Interviewer: The target is uroporphyrin-III C-methyltransferase: MIRIKKAYQSPAQKDGYRIMVDRVWPRGVSKQRLKMDAWLKDVAPSHDLRRWLTQNSQKWEEFKIKYKEELKDKTEFLNQILELEREKETVTLVYTSGNTEHNSAIVLKEVLDELKS

The starting nanobody, numbered sequentially like the target, is: QVQLVESGGGLVQAGGSLRLSCAVSGRTFRIQVVGWFRQAPGKEREFVAGIRWKTGSSYVADSAKGRFTISRDNAKNSVYLQMDSLKPEDTALYYCAATNAILSNPVLEEQLIDYWGQGTQVTVSS

Backbone model:
């Protein structure tokens, strides 16, 4: 099972293995409070794509297409997440964005779920 | 418990070389990355180099690229920092550090570190 959770929400046992999937460490959160087991910075959107989204915040569907295109070159890290899910049964993708509906972790989960089917 | 013990620091002339060693002992099976940080007087501690414990893939920070090399010896459970073409700006307390976190590359950040060594002094005179 692949879950998504905001870095600022309290960790729970049901989160299973916690994977940080953003490039930026969450402000004011210690390692002990974050309880991450992995930090896969390179699976996150590129700096250029993050900058593009900042300038094009209304273009969520375009962002999804662009990020899915980037993920085609990140198969190693996608497979690493899927292997952790098989081993741990539950992984949680931890993200730092304030937007709970339009963030990169949603797209990442969508791609991972497609690879499992 | 994991312990990290540095050695090999000292005084060296500019342009010289030193080899730092980090002996890794204890329950090492969870260790993912071992590396080096340094802290010059009055400055923040900064990342120098890291190496994946099991595979040996490595990364050297830009400030040391081309001059420093990180390596490991699995038989001795040790990590080495070879420092060549030393400059006075390399003067610092050098710390071995390790993390159990799985990382996409062997670049360490302080908030990730599970184990710290005590540090070994490197002084580069002009």
């Amino acid at each position: 099972m692949i879950r998504i959770k905001k870095a600022y929400q309290s960790p729970a046992q049901k989160d299973g293995y916690r994977i940080m999937v953003d490039r930026v460490w969450p402000r004011g959160v210690s390692k002990q409070r974050l309880k991450m087991d992995a930090w896969l910075k390179d699976v996150a959107p590129s700096h250029d794509l993050r900058r593009w989204l900042t300038q094009n915040s209304q273009k969520w569907e375009e962002f999804k297409i662009k990020y899915k295109e980037e993920l085609k070159d990140k198969t190693e890290f996608l497979n690493q997440i899927l292997e952790l899910e098989r081993e741990k049964e539950t992984v949680t993708l931890v993200y730092t964005s304030g937007n709970t509906e339009h963030n990169s972790a949603i797209v990442l989960k969508e791609v991972l779920d497609e690879l499992k089917s | 418990q994991v312990q990290l013990v540095e050695s090999g620091g000292g005084l060296v002339q500019a342009g010289g070389s030193l080899r730092l060693s980090c002996a890794v002992s204890g329950r090492t099976f969870r260790i993912q990355v071992v590396g080096w940080f340094r802290q010059a007087p009055g400055k923040e501690r900064e990342f120098v180099a890291g190496i994946r414990w099991k595979t040996g893939s490595s990364y050297v920070a830009d400030s040391a690229k081309g001059r420093f090399t990180i390596s490991r010896d699995n038989a001795k459970n040790s990590v080495y920092l070879q420092m060549d073409s030393l400059k006075p700006e390399d003067t610092a307390l050098y710390y071995c550090a390790a993390t159990n976190a799985i990382l996409s590359n062997p670049v360490l950040e302080e908030q990730l570190i599970d184990y710290w060594g005590q540090g070994t002094q490197v002084t580069v005179s002009s």

Designer: Every structure and effect described here comes from a computed prediction of the interface, not from measurement.

Interviewer: The first trial is S104P, in the binder's CDR3 loop. Serine rests against target L40, D42 and F77, and hydrogen-bonds with W39, K41 and D42. Would proline be a step backward?

Designer: Yes, predicted binding worsens greatly, and no reliable pose emerges. Proline lacks both a hydroxyl and a backbone NH, so it probably cannot sustain those bonds.

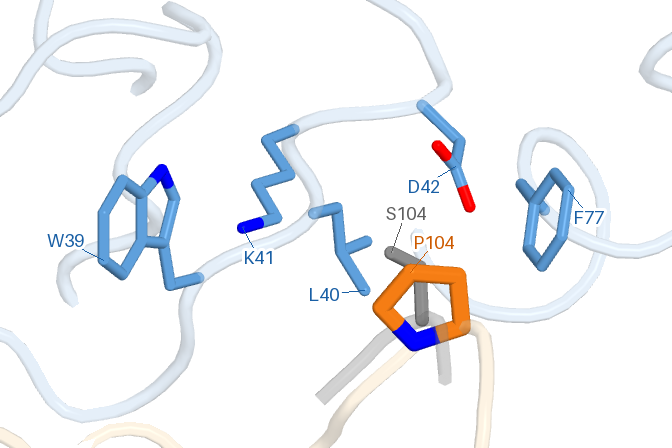
S104P beside target W39, L40, K41, D42 and F77, with the old side chain gray, the new one orange and target residues blue. Each close-up shows one of several predicted models, with close polar atoms joined by dashes; the discussion ignores those that don't recur across predictions.

Interviewer: S104R/D114N replaces that serine and a CDR3 aspartate salt-bridged to target K31. Which direction does binding move?

Designer: Sharply downward in the prediction, with the binder's placement uncertain. Arginine may crowd the serine's site, and asparagine gives up the charge that attracts K31. Either could be responsible.

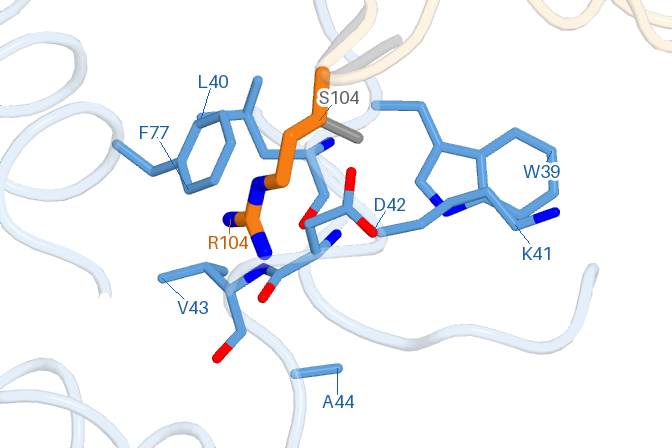
S104R laid onto the earlier pose, near target W39, L40, K41, D42 and F77.

Interviewer: In CDR3, L103 grazes target W39 and L40, while Q111 leans on target W25. Would L103W/Q111G be a gain or a loss?

Designer: A large predicted loss, without a dependable pose. Tryptophan may be too bulky, while glycine removes a packing side chain and may loosen the loop.

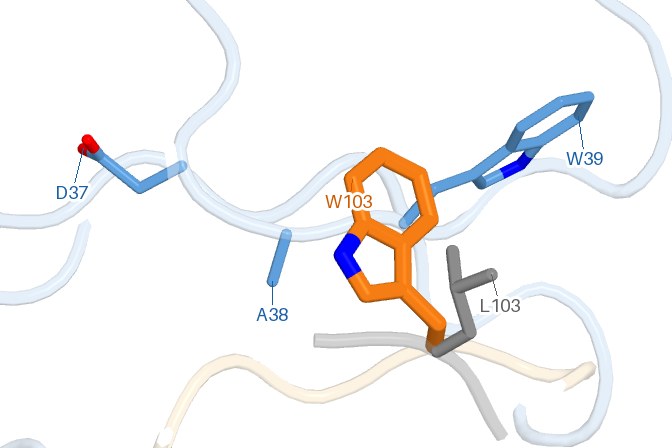
L103W with target D37, A38 and W39.

Interviewer: N100, also in CDR3, has no lasting target contact. True or false: N100D binds less tightly than the incumbent, still the starting design.

Designer: False; it is predicted to bind far more tightly and becomes the incumbent. D100 only brushes target D37, but binder A101 and L112 now pack against target K31, and binder Q111 bonds to its backbone. The added negative charge may help settle the loop around that lysine.

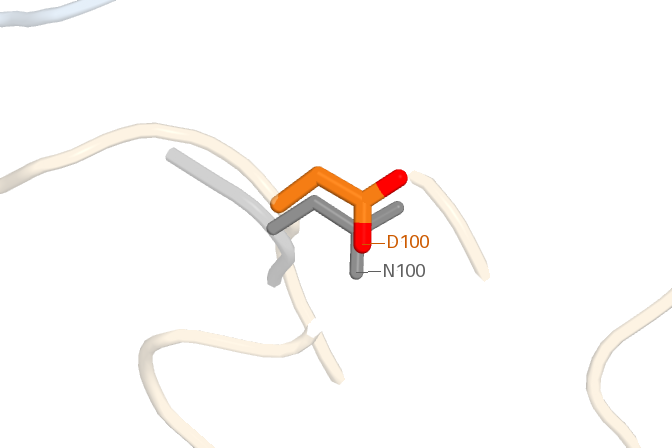
N100D, with no target residue near enough to draw.

Interviewer: S104V/Q111K changes the hydrogen-bonding serine and the glutamine that meets target W25 and K31. What's the verdict?

Designer: Unfavorable, with much weaker predicted binding and no trustworthy pose. Valine is branched and has no hydroxyl, and the new lysine may be repelled by target K31.

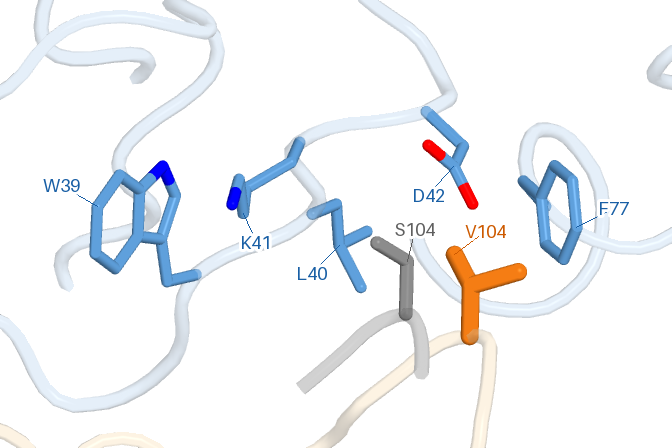
S104V with target W39, L40, K41, D42 and F77.

Interviewer: Would one anticipate S104K alone, replacing the serine bonded to target D42, to bind less well than the incumbent?

Designer: Yes, far weaker binding is expected, and the complex takes no convincing shape. Lysine could in principle pair with D42, so fit probably matters more here than opposite charge.

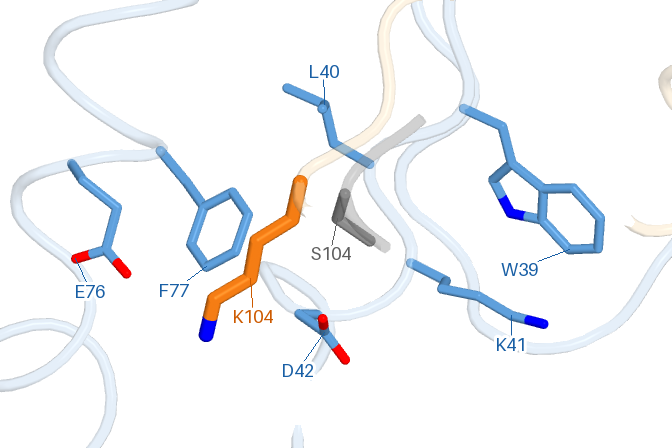
S104K with target W39, L40, K41, D42, E76 and F77.

Interviewer: Binder I102 packs against target Y17, A38 and L84 and pairs backbones with D37 and W39. Binder Q111 still meets target W25 and K31. Would I102L/Q111E be a step backward?

Designer: No, a predicted step forward, and both changes join the incumbent. L102 keeps the backbone bonds and the packing against A38. E111 retains glutamine's contacts, adds packing against target G28 and V29, and hydrogen-bonds to the G28 backbone. That closer grip on the target loop may explain the gain, though neither change is isolated.

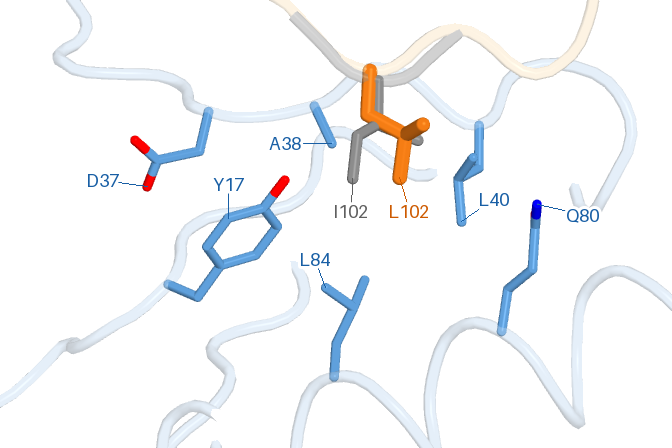
I102L with target Y17, D37, A38, L40, Q80 and L84.

Interviewer: Binder I113 bonds through its backbone to target Q32, while binder D114 bonds to Q32 and salt-bridges target K31. Which way does binding move with I113L/D114N?

Designer: Steeply downward, as modelled, with no settled pose. Both variants containing D114N fare badly, which suggests the charge matters, but each carries a second change.

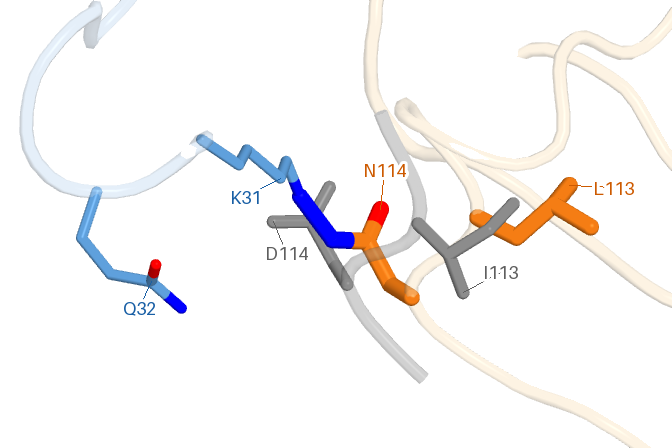
I113L and D114N with target K31 and Q32.

Interviewer: N105 in CDR3 hydrogen-bonds to target D42. Would N105D be a gain or a loss?

Designer: Neither; predicted binding is about the same, so asparagine stays. Aspartate forms a salt bridge with target K41 but sits close to the negative D42, and the two effects plausibly cancel.

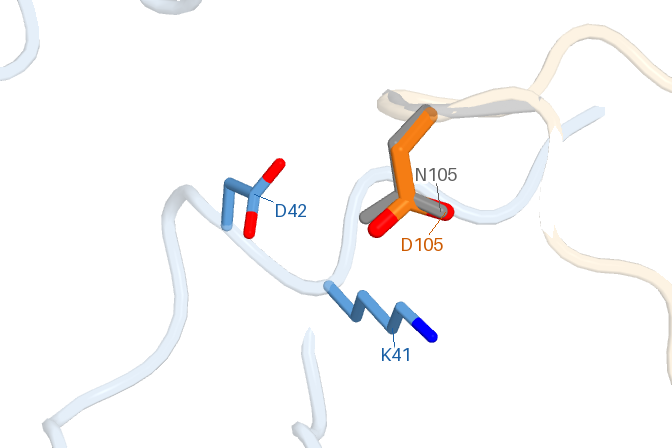
N105D with target K41 and D42.

Interviewer: Binder D100 skims target D37, and binder L112 lies against target W25, K31 and W39. True or false: D100Y/L112P binds less tightly than the incumbent.

Designer: True, much less tightly in the prediction. Y100 still skims D37, and P112 keeps both tryptophans while trading K31 for target M36. Binder A101 also loses K31, and binder S104 loses its bonds to the target's K41 and D42 backbone. The missing charge or proline's rigidity could be shifting the loop.

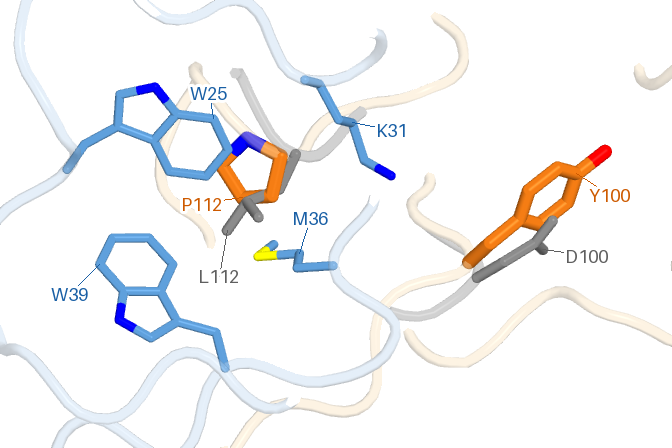
D100Y and L112P with target W25, K31, M36 and W39.

Interviewer: A101K/L102I replaces the alanine against target K31 and restores isoleucine beside target A38. What's the verdict?

Designer: Unfavorable, with far weaker computed binding. I102 keeps leucine's contacts, but K101 lies against target M36 and D37. Binder E111 loses its hold on target G28 and V29, although contacts appear elsewhere, including a salt bridge from binder E109 to target K41. A positive charge near K31 may rearrange the loop.

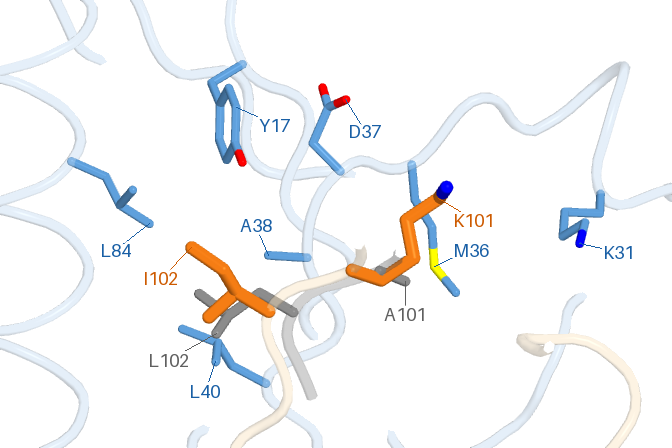
A101K and L102I with target Y17, K31, M36, D37 and A38.

Interviewer: L102A/S104Y changes the leucine on target A38 and the serine at target D42. Would one anticipate poorer binding?

Designer: Yes, much poorer binding is predicted, with no clear docking position. Alanine offers less packing surface, and tyrosine's ring probably carries its hydroxyl too far out to stand in for serine's.

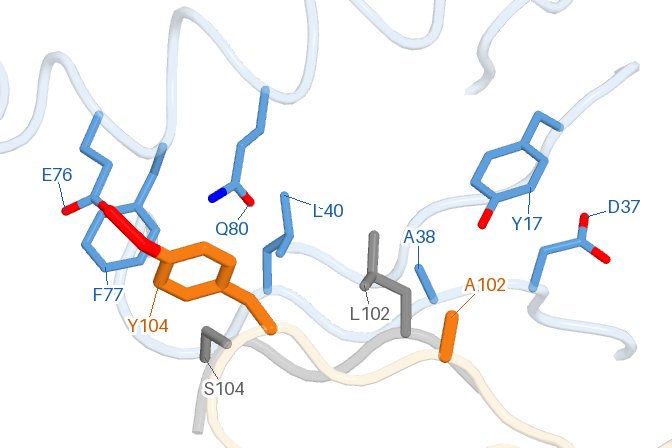
L102A and S104Y with target Y17, A38, L40, F77 and Q80.

Interviewer: Binder A101 touches target K31, and binder E111 engages target W25, G28, V29 and K31. Would A101I/E111Q be a step backward?

Designer: No, the prediction is more like standing still, and the incumbent stays. I101 keeps K31 and adds target M36, D37 and A38, while Q111 keeps only W25. Binder E109 gains a salt bridge to target K41, but binder S104 loses bonds to the target backbone. The gains may offset the losses.

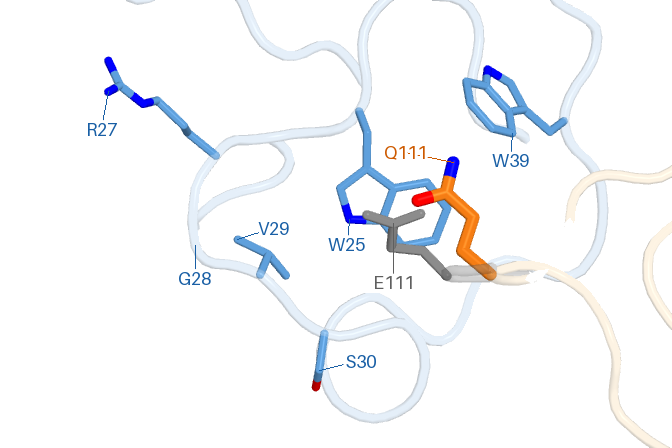
E111Q with target W25, R27, G28, V29, S30 and W39.

Interviewer: Binder L103 lightly touches target W39 and L40, and binder N105 bonds to target D42. Which direction does binding move with L103I/N105K?

Designer: Far downward, as predicted. I103 keeps the light contacts, but K105 merely grazes D42. Although binder E109 gains a bridge to target K41, the binder loses A101's packing and the bonds to the target's G28 and D42 backbone. Altered branching or lysine's length may disturb the loop's fit.

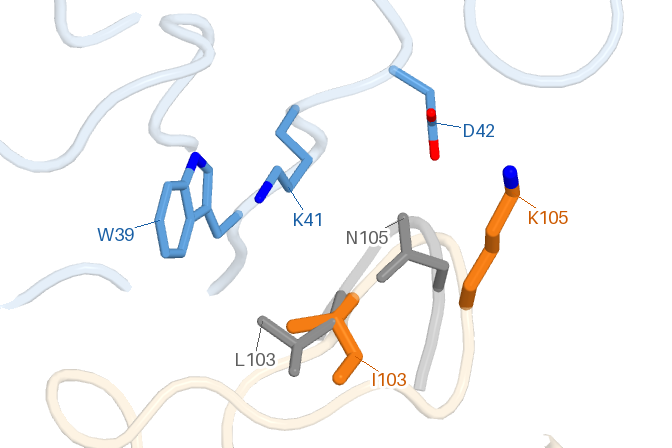
L103I and N105K with target W39, K41 and D42.

Interviewer: R52 in CDR2 makes no consistent target contact, and E109 in CDR3 rests on target W39. Would R52N/E109L be a gain or a loss?

Designer: A predicted gain, and both are carried forward. L109 packs against target W25 as well as W39, though binder L112 loses target K31. Leucine plausibly suits those aromatic rings better than a charged glutamate. N52 also stays clear of the target, so contacts cannot explain any part it plays.

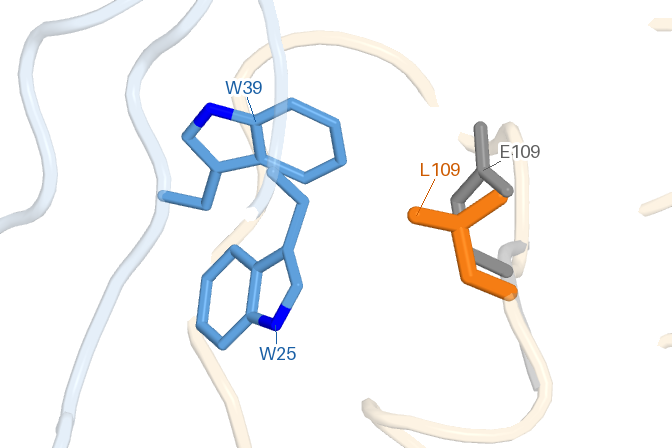
E109L with target W25 and W39.

Interviewer: Binder L112 sits against those same tryptophans. True or false: L112Q binds less tightly than the incumbent.

Designer: True; predicted binding falls sharply, and the pose becomes uncertain. A polar amide is probably a poor substitute for leucine on this hydrophobic patch.

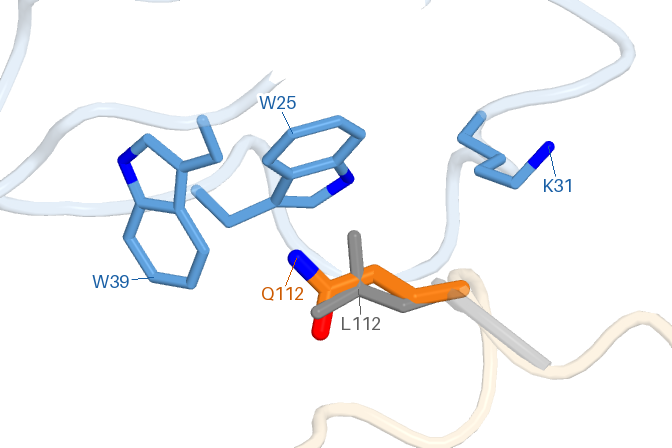
L112Q laid onto the earlier pose, with target W25, K31 and W39.

Interviewer: Which design is best overall?

Designer: R52N/N100D/I102L/E109L/Q111E, with a confidently modelled interface and far better predicted binding than the start: QVQLVESGGGLVQAGGSLRLSCAVSGRTFRIQVVGWFRQAPGKEREFVAGINWKTGSSYVADSAKGRFTISRDNAKNSVYLQMDSLKPEDTALYYCAATDALLSNPVLLEELIDYWGQGTQVTVSS

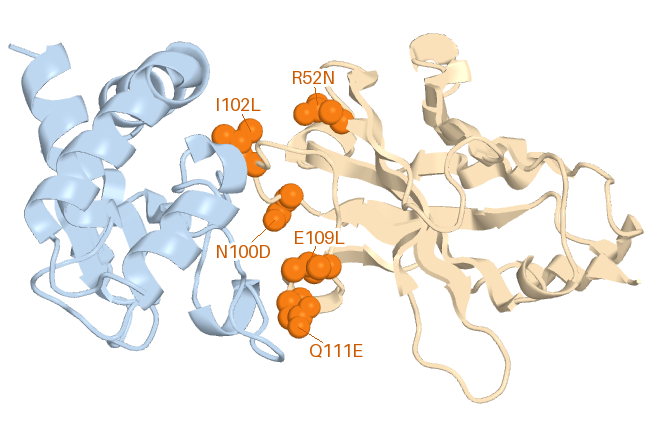
The final complex, with the target pale blue, the binder pale orange and side chains that differ from the start as orange spheres.

Interviewer: What does this target want from a binder?

Designer: The predictions favor a CDR3 that pairs backbones with target D37 and W39 through binder positions 102 and 104. Leucine serves at 102, and 104 favors serine, which is small and able to hydrogen-bond around target K41 and D42. Target W25 and W39 favor hydrophobic partners, here binder L109 and L112, with binder L103 also against W39.

Around target K31, they favor acidic side chains. In the final model, binder D100 and D114 both salt-bridge that lysine, binder E111 holds the neighboring loop at target G28, and binder I113 and D114 bond to target Q32.

They disfavor replacing binder S104 with proline or larger residues, and putting glutamine at 112. With less certainty, because those changes come in pairs, they also disfavor proline at 112, losing the charge at 100 or 114, and lysine at 101, 105 or 111.